# Mutational analysis of a nanobody designed against a Chamaesiphon HPt domain

The target is an HPt domain-containing protein from Chamaesiphon, and the sequence used may represent a single domain of it. The binder is a nanobody (VHH).

Target sequence: MNDLIDIDWEQLHQVSEDDPEFELELLNMLAEDVKVHITDLRQAVIDRDVVAIAHEAHYIKGASANVGIVSITALAKQIEQLAKEQPTANTAPLVEQMEIDLGRLETYLASKN

Starting nanobody sequence: EVQLVESGGGLVQPGRSLTLSCAASGFIDSIKRIGWYRQAPGKQRELVAAIGRKSIYYADSVKGRFTISRDNAKNSIYLQMNSLRPEDTALYYCAATLIIPPDRYWGQGTQVTVSS

The two are predicted to dock like this:
Amino acid sequence: MNDLIDIDWEQLHQVSEDDPEFELELLNMLAEDVKVHITDLRQAVIDRDVVAIAHEAHYIKGASANVGIVSITALAKQIEQLAKEQPTANTAPLVEQMEIDLGRLETYLASKN
Amino acid sequence: EVQLVESGGGLVQPGRSLTLSCAASGFIDSIKRIGWYRQAPGKQRELVAAIGRKSIYYADSVKGRFTISRDNAKNSIYLQMNSLRPEDTALYYCAATLIIPPDRYWGQGTQVTVSS
């Protein structure tokens, strides 16, 4: 169901100043930007580069939180924390879930065109 | 950190035109939208016009009279205000909206007064 994207609408409306065209622009820009960083995060996981994992997860957490994408924010926070506290943990399943959630966001955005 | 400097305000007669300028400096690559706000005495500040990466916004009260434009080489935006009316009298502010960090940076404002 498309309403399963966990968006903090109050946060998004605050940032966008209730401008629906700008809201859509922000979400599209977030999806594009996060997609690039998830790709880098996945490569960092393959490389077992815990410094890069923490760095990419920190970026994704900040970007998604500021726009109000709750599920991606929570996953990014968890990955960042594991990279710092349990560097041998396998974060690949969390990255895979993040990719799934990004796909749900992209489907939602496509339905608005 | 982003700095914004407005210019171009003044006293003009109704029906005349004025161009406002806003020069942005500092960490400008993080700006997602930049726009013009105005505040008349005793009124709340309102968004007048804004330009994002691809989006452009105009308040209904200024559509067809005001035009926002951007010069990326000068890191500046402009508000061309035509057919000015007394009700356009306000302190005009330039503001930039950022997501990382989640901030809005404001200029000091420039006064526009439309009076006979």
């Amino acid at each position: 169901m498309n309403d399963l994207i966990d968006i903090d609408w109050e946060q998004l409306h605050q940032v966008s100043e209730d401008d629906p065209e700008f809201e859509l622009e922000l979400l599209n820009m977030l999806a594009e930007d996060v997609k690039v960083h998830i790709t880098d995060l996945r490569q960092a996981v393959i490389d077992r580069d815990v410094v890069a994992i923490a760095h990419e997860a920190h970026y994704i957490k900040g970007a998604s939180a500021n726009v109000g994408i709750v599920s991606i924010t929570a996953l990014a926070k968890q990955i960042e924390q594991l990279a710092k506290e349990q560097p041998t943990a396998n974060t690949a399943p969390l990255v895979e879930q993040m990719e799934i959630d990004l796909g749900r966001l992209e489907t939602y955005l496509a339905s608005k065109n | 950190e982003v700095q914004l400097v407005e210019s171009g305000g003044g006293l003009v007669q109704p029906g005349r035109s004025l161009t406002l300028s806003c020069a942005a400096s500092g960490f400008i690559d993080s700006i997602k939208r930049i726009g013009w706000y105005r505040q008349a005495p005793g009124k709340q500040r309102e968004l007048v016009a804004a330009i994002g990466r691809k989006s452009i916004y105009y308040a209904d009260s200024v559509k067809g009279r005001f035009t926002i434009s951007r010069d990326n080489a000068k890191n500046s935006i402009y508000l061309q205000m035509n057919s000015l009316r007394p009700e356009d009298t306000a302190l005009y502010y330039c503001a930039a909206t950022l997501i990382i960090p989640p901030d809005r940076y404001w200029g000091q404002g420039t006064q526009v007064t439309v009076s006979s």

The site comprises helical residues between Gln11 and Asp33, an intervening loop (Glu17 to Asp19), and the helical residues Tyr59, Ala63, Asn66 and Val67. Numbering is sequential along each chain and follows no antibody scheme. All structures and binding outcomes are predictions, with no experimental measurements behind them. Each candidate derives from the parent sequence, meaning the best design up to that point.

## Candidate 1

The Gly52Lys, Ser55Ile, Tyr57Phe and Ile99Met variant is compared with the starting sequence, and its predicted binding is worse. Three mutations lie in CDR2 and the last in CDR3. Neither design docks reliably, so contacts cannot explain the difference. The starting sequence remains the parent.

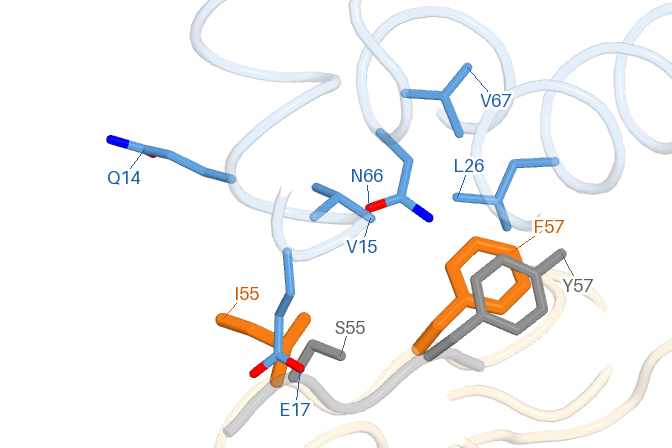
Ser55Ile and Tyr57Phe, with the parent overlaid on the new pose, showing old side chains in gray, new ones in orange and target residues, including Val15, Glu17 and Leu26, in blue. Each close-up shows one of several predicted models, with close polar atoms joined by dashes; a bond that most other predictions lack is treated as absent in the text.

## Candidate 2

On assessment, Lys32Val is predicted to outperform the parent sequence. The nanobody now adopts a defined pose, with this CDR1 valine against target Phe22, Leu26 and Met29. A compact nonpolar side chain probably suits this hydrophobic patch better than lysine, whose charge is costly to bury. The mutation is carried forward.

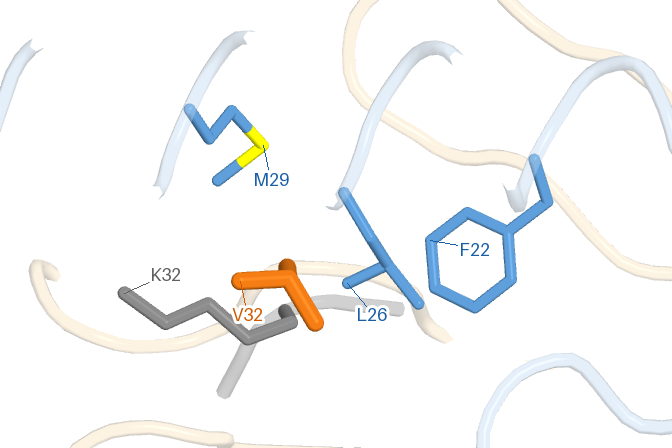
Lys32Val beside target Phe22, Leu26 and Met29.

## Candidate 3

Arg33Thr, Gly52Arg, Ser55Asn and Pro101Tyr together give a far worse predicted binder. In the parent, Arg33 of CDR1 forms salt bridges with target Glu17 and Asp19, and Ser55 hydrogen-bonds to target Glu25. Binder Gly52 only grazes Glu25, and Pro101 has no stable contact. The variant lacks a dependable pose, plausibly because those polar bonds are disrupted, although no mutation is isolated.

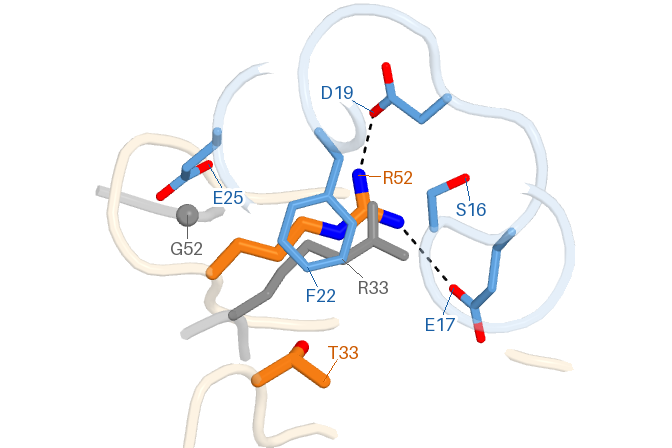
Arg33Thr and Gly52Arg with target Ser16, Glu17, Asp19, Phe22 and Glu25.

## Candidate 4

By the model's reckoning, the Val32Lys, Arg53Gly, Lys54Ser and Tyr57Glu variant is a weaker binder than the parent sequence. In the parent's CDR2, the backbones of Arg53 and Lys54 hydrogen-bond to target Glu25, and Tyr57 rests on target Asp19. The variant cannot be placed with confidence. Returning lysine to the hydrophobic patch and making CDR2 more negative beside acidic residues may both contribute.

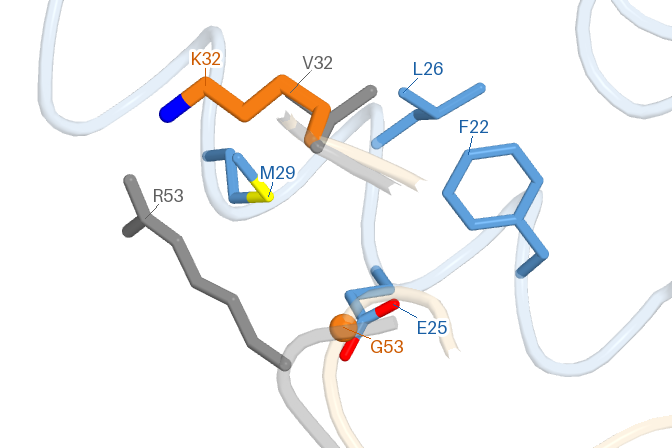
Val32Lys and Arg53Gly, overlaid on the parent pose, with target Phe22, Glu25, Leu26 and Met29.

## Candidate 5

For Tyr57Ile, the predicted strength of binding shrinks sharply. Tyrosine lies against target Asp19, whereas the isoleucine variant has no well-defined pose. A shorter, β-branched side chain may be unable to reach the acidic loop, and it offers no polar group to that surface.

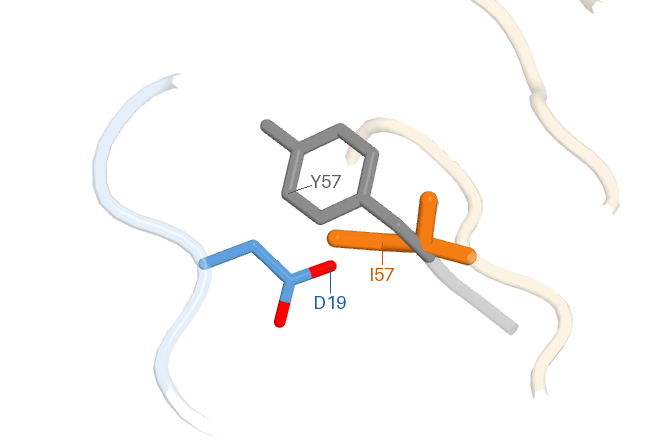
Tyr57Ile with target Asp19.

## Candidate 6

Against the parent sequence, the modelled binding of Ser55His is judged worse. Serine contacts target Glu21 and hydrogen-bonds to Glu25 through both backbone and side chain. Histidine bonds to target Asp19 and Glu21 instead, and binder Tyr57 loses its contact with Asp19. The new bonds apparently do not compensate, suggesting that a small hydroxyl residue fits better here.

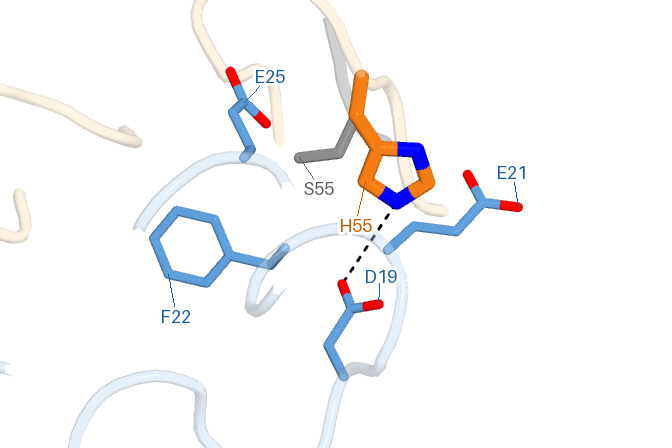
Ser55His among target Asp19, Glu21, Phe22 and Glu25.

## Candidate 7

With Val32Met, Arg33Met, Ile56Arg and Arg104His, the binder is predicted to underperform the parent sequence by a wide margin. The mutations remove both arginines that pair with target Glu17, one in CDR1 and one in CDR3, and enlarge the residue on the hydrophobic patch. Binder Ile56 only brushes target Glu21 in the parent. No reliable pose remains, and the lost salt bridges are a likely but unisolated cause.

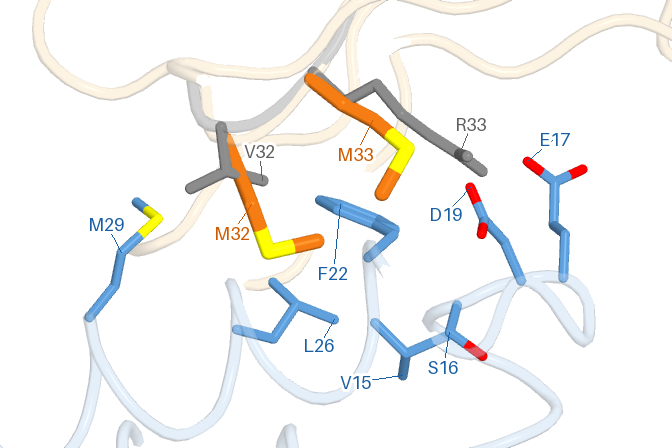
Val32Met and Arg33Met, overlaid on the parent pose, with target residues including Glu17, Asp19, Phe22 and Met29.

## Candidate 8

Arg33Asn yields a far worse predicted binder. Besides its salt bridges to target Glu17 and Asp19, the arginine hydrogen-bonds to the Ser16 backbone and lies against Phe22. Asparagine is neutral and probably too short to span these partners, and the variant has no settled pose.

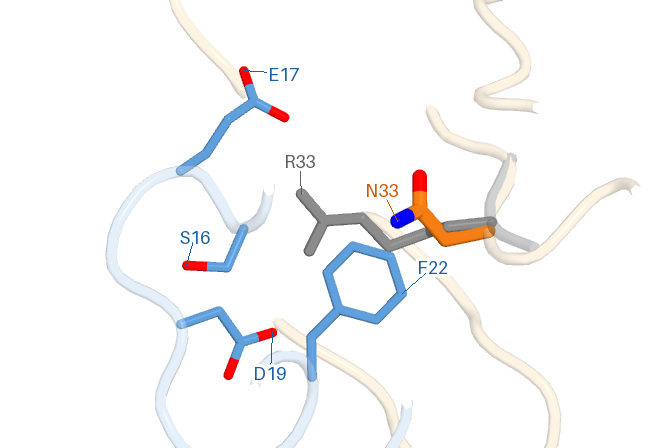
Arg33Asn, overlaid on the parent pose, with target Ser16, Glu17, Asp19 and Phe22.

## Candidate 9

As modelled, the Val32Ile, Arg53Leu, Ile56Asn and Ile100Leu variant is a much weaker binder than the parent sequence. In the parent, Val32 and Arg53 both touch target Met29, while Ile100 of CDR3 sits against target Asp33, Tyr59 and Ala63. The variant's placement is uncertain. Even the two conservative mutations could disturb close packing, but their effects cannot be separated from the others.

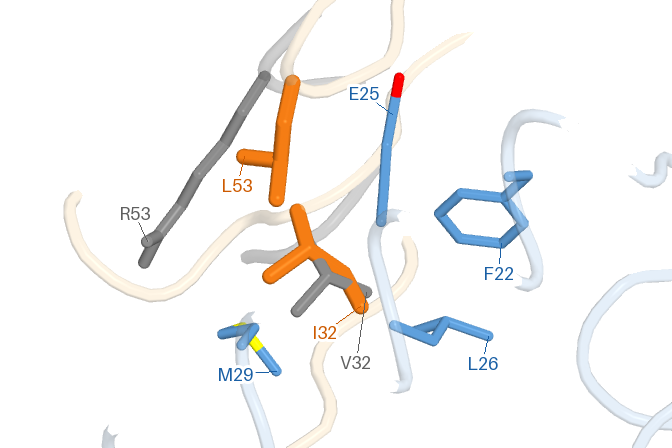
Val32Ile and Arg53Leu with target Phe22, Glu25, Leu26 and Met29.

## Candidate 10

For the Val32Lys, Arg53Gly, Lys54Gly and Arg104Met variant, computed binding strength falls steeply. It lacks both the valine on the hydrophobic patch and the Arg104 salt bridge to target Glu17, and no clear pose emerges. Consecutive glycines may also loosen the CDR2 backbone that engages target Glu25. The parent still carries only Lys32Val.

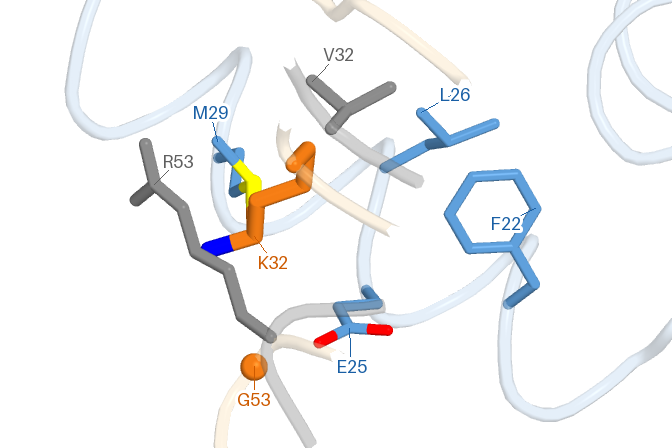
Val32Lys and Arg53Gly with target Phe22, Glu25, Leu26 and Met29.

## Candidate 11

Pro102Arg is compared with the parent sequence, and its predicted binding is better. Proline at this CDR3 position touches target Asn66. Arginine keeps that contact and adds target Val15, although framework Leu47 loses contact with target Glu17. No salt bridge appears, so the gain may reflect greater reach or release from proline's backbone constraint. The mutation is carried forward.

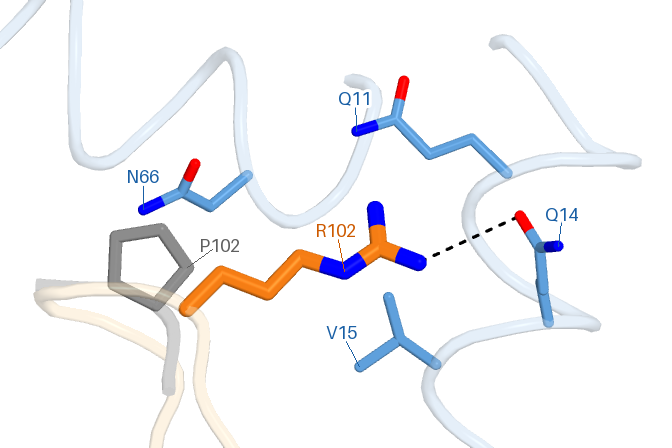
Pro102Arg with target Gln11, Gln14, Val15 and Asn66.

## Candidate 12

On assessment, the Asp29Arg, Val32Lys, Tyr57Glu and Arg104Glu variant is expected to underperform the parent sequence. It docks differently, and binder position 29 in CDR1, previously unengaged, now contacts target Met29 and forms a salt bridge with Glu32. However, Lys32 leaves the hydrophobic patch and only skims target Val15 and Glu17. Neither new glutamate holds a contact, consistent with repulsion from the acidic loop that Tyr57 and Arg104 engage in the parent.

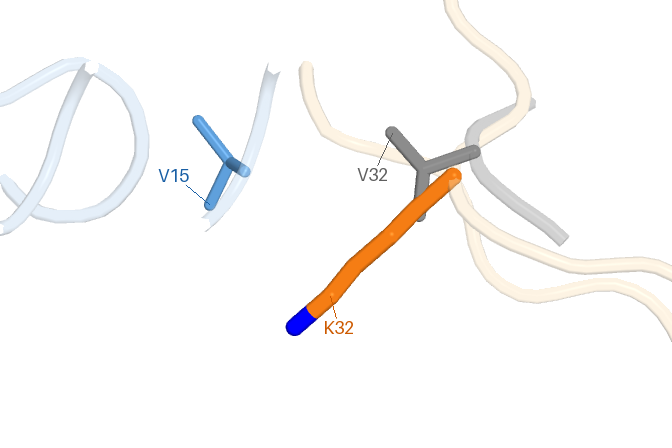
Val32Lys near target Val15, with the parent overlaid on the new pose.

## Candidate 13

Tyr57Arg brings essentially no change in predicted binding. Arginine preserves the packing against target Asp19 and adds a hydrogen bond to the Glu17 backbone. Taken with the isoleucine result, this suggests that a long side chain with a polar end matters more than an aromatic ring. The parent keeps tyrosine.

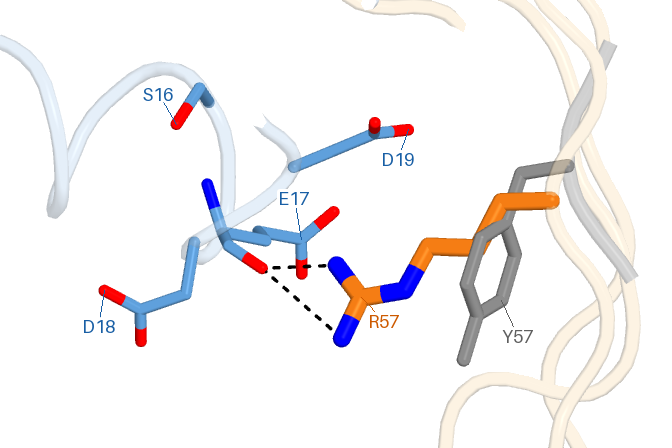
Tyr57Arg with target Ser16, Glu17, Asp18 and Asp19.

## Candidate 14

By the model's reckoning, Arg33Val is a much weaker binder than the parent sequence. The pose changes, and valine meets target Phe22, Glu25 and Met29 without any of arginine's bonds to Ser16, Glu17 and Asp19. Nonpolar packing appears to be a poor substitute for that network.

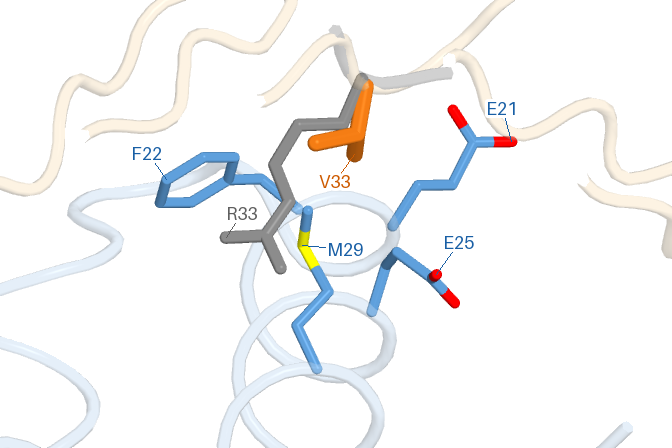
Arg33Val near target Glu21, Phe22, Glu25 and Met29, with the parent overlaid on the new pose.

## Candidate 15

For Arg102Leu, the predicted strength of binding persists at about the same level. Leucine touches target Val15 and Asn66 just as arginine does, which suggests that positive charge is dispensable here. The parent keeps arginine.

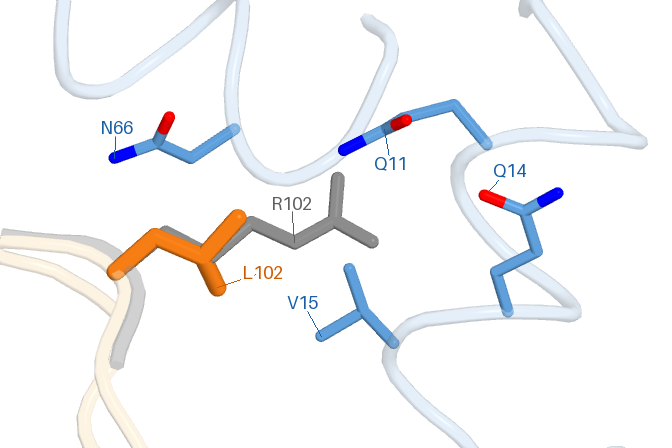
Arg102Leu with target Gln11, Gln14, Val15 and Asn66.

## Candidate 16

Against the parent sequence, the modelled binding of Ile99Gln is judged roughly equivalent. Isoleucine nestles against target Leu26 and Val67, and its backbone hydrogen-bonds to Asn66. The variant adopts another pose, in which glutamine only grazes target Asp19. These contacts do not explain the even result, and the mutation is not retained.

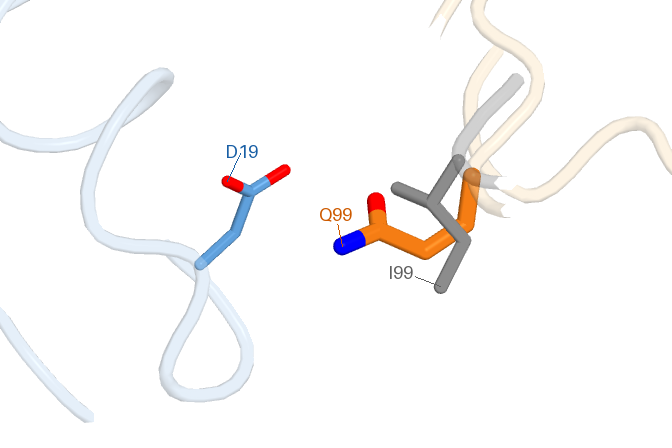
Ile99Gln near target Asp19, with the parent overlaid on the new pose.

## Candidate 17

With Arg104Tyr, the binder is predicted to underperform the parent sequence severely. The salt bridge to target Glu17 gives way to glancing contacts with Gln14, Val15 and Glu17, and binder Ile99 no longer reaches target Val67. The charge pair probably helps to seat CDR3 in a way that a neutral ring cannot.

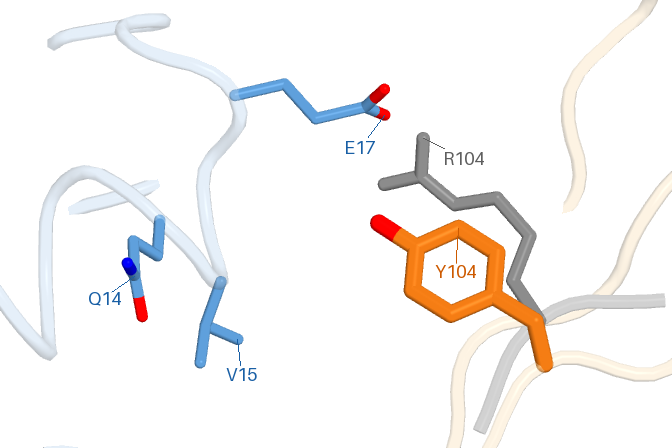
Arg104Tyr with target Gln14, Val15 and Glu17.

## Candidate 18

Ser55Thr, Tyr57Arg, Thr97Leu and Arg102Lys together give a better predicted binder. Thr55 retains serine's hydrogen bonds to target Glu25 and adds packing against it. Leu97 in CDR3 reaches target Phe22, whereas threonine has no lasting contact. Arg57 stays on target Asp19, and Lys102 keeps target Asn66 but loses Val15. The added packing may explain the gain, but no single mutation can be credited. All four are carried forward.

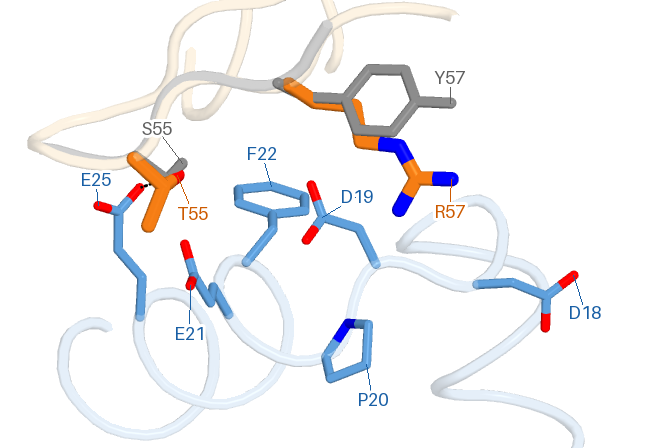
Ser55Thr and Tyr57Arg with target residues including Asp19, Glu21, Phe22 and Glu25.

## Final design

Candidate 18 is the best design overall, differing from the start by Lys32Val, Ser55Thr, Tyr57Arg, Thr97Leu and Pro102Lys. Its predicted binding is far better than that of the starting sequence, and its interface is modelled with moderate confidence.

Final sequence: EVQLVESGGGLVQPGRSLTLSCAASGFIDSIVRIGWYRQAPGKQRELVAAIGRKTIRYADSVKGRFTISRDNAKNSIYLQMNSLRPEDTALYYCAALLIIPKDRYWGQGTQVTVSS

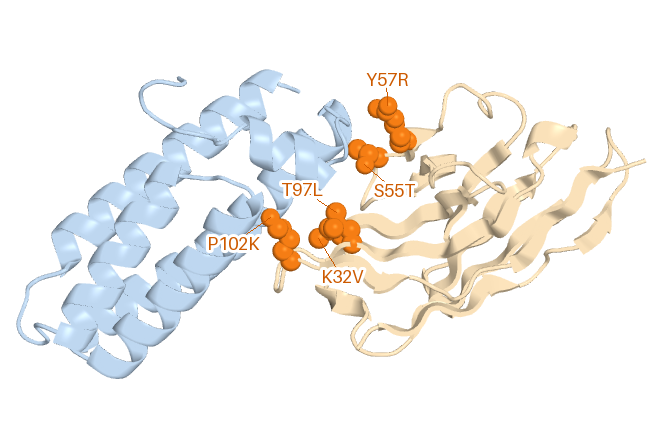
The final complex, with the target in pale blue, the binder in pale orange and side chains that differ from the start as orange spheres.

## What the predictions favor

At the target's acidic loop, the predictions favor arginine at binder positions 33 and 104. Both pair with Glu17, which framework Tyr37 also engages, and Arg33 additionally reaches Asp19. Binder position 57 accepts tyrosine or arginine against Asp19. Target Glu25 is held by the backbone of binder residues 53 to 55, preferably with serine or threonine at 55, while Arg53 pairs with target Glu32 in the final design.

On the hydrophobic surface formed by target Phe22, Leu26 and Met29, the predictions favor valine at binder position 32. Binder Leu97, Ile99 and Ile100 extend the nonpolar packing from there to target Tyr59, Ala63 and Val67, although none is individually shown to be necessary. At binder position 102, arginine or leucine is preferred to proline, and lysine is accommodated in the final combination.

The clearest changes to avoid are replacement of Arg33 or Arg104, lysine at 32, histidine at 55 and isoleucine at 57. Glutamates facing the acidic loop and glycines at 53 and 54 also appear unfavorable, although that evidence comes only from combined mutations.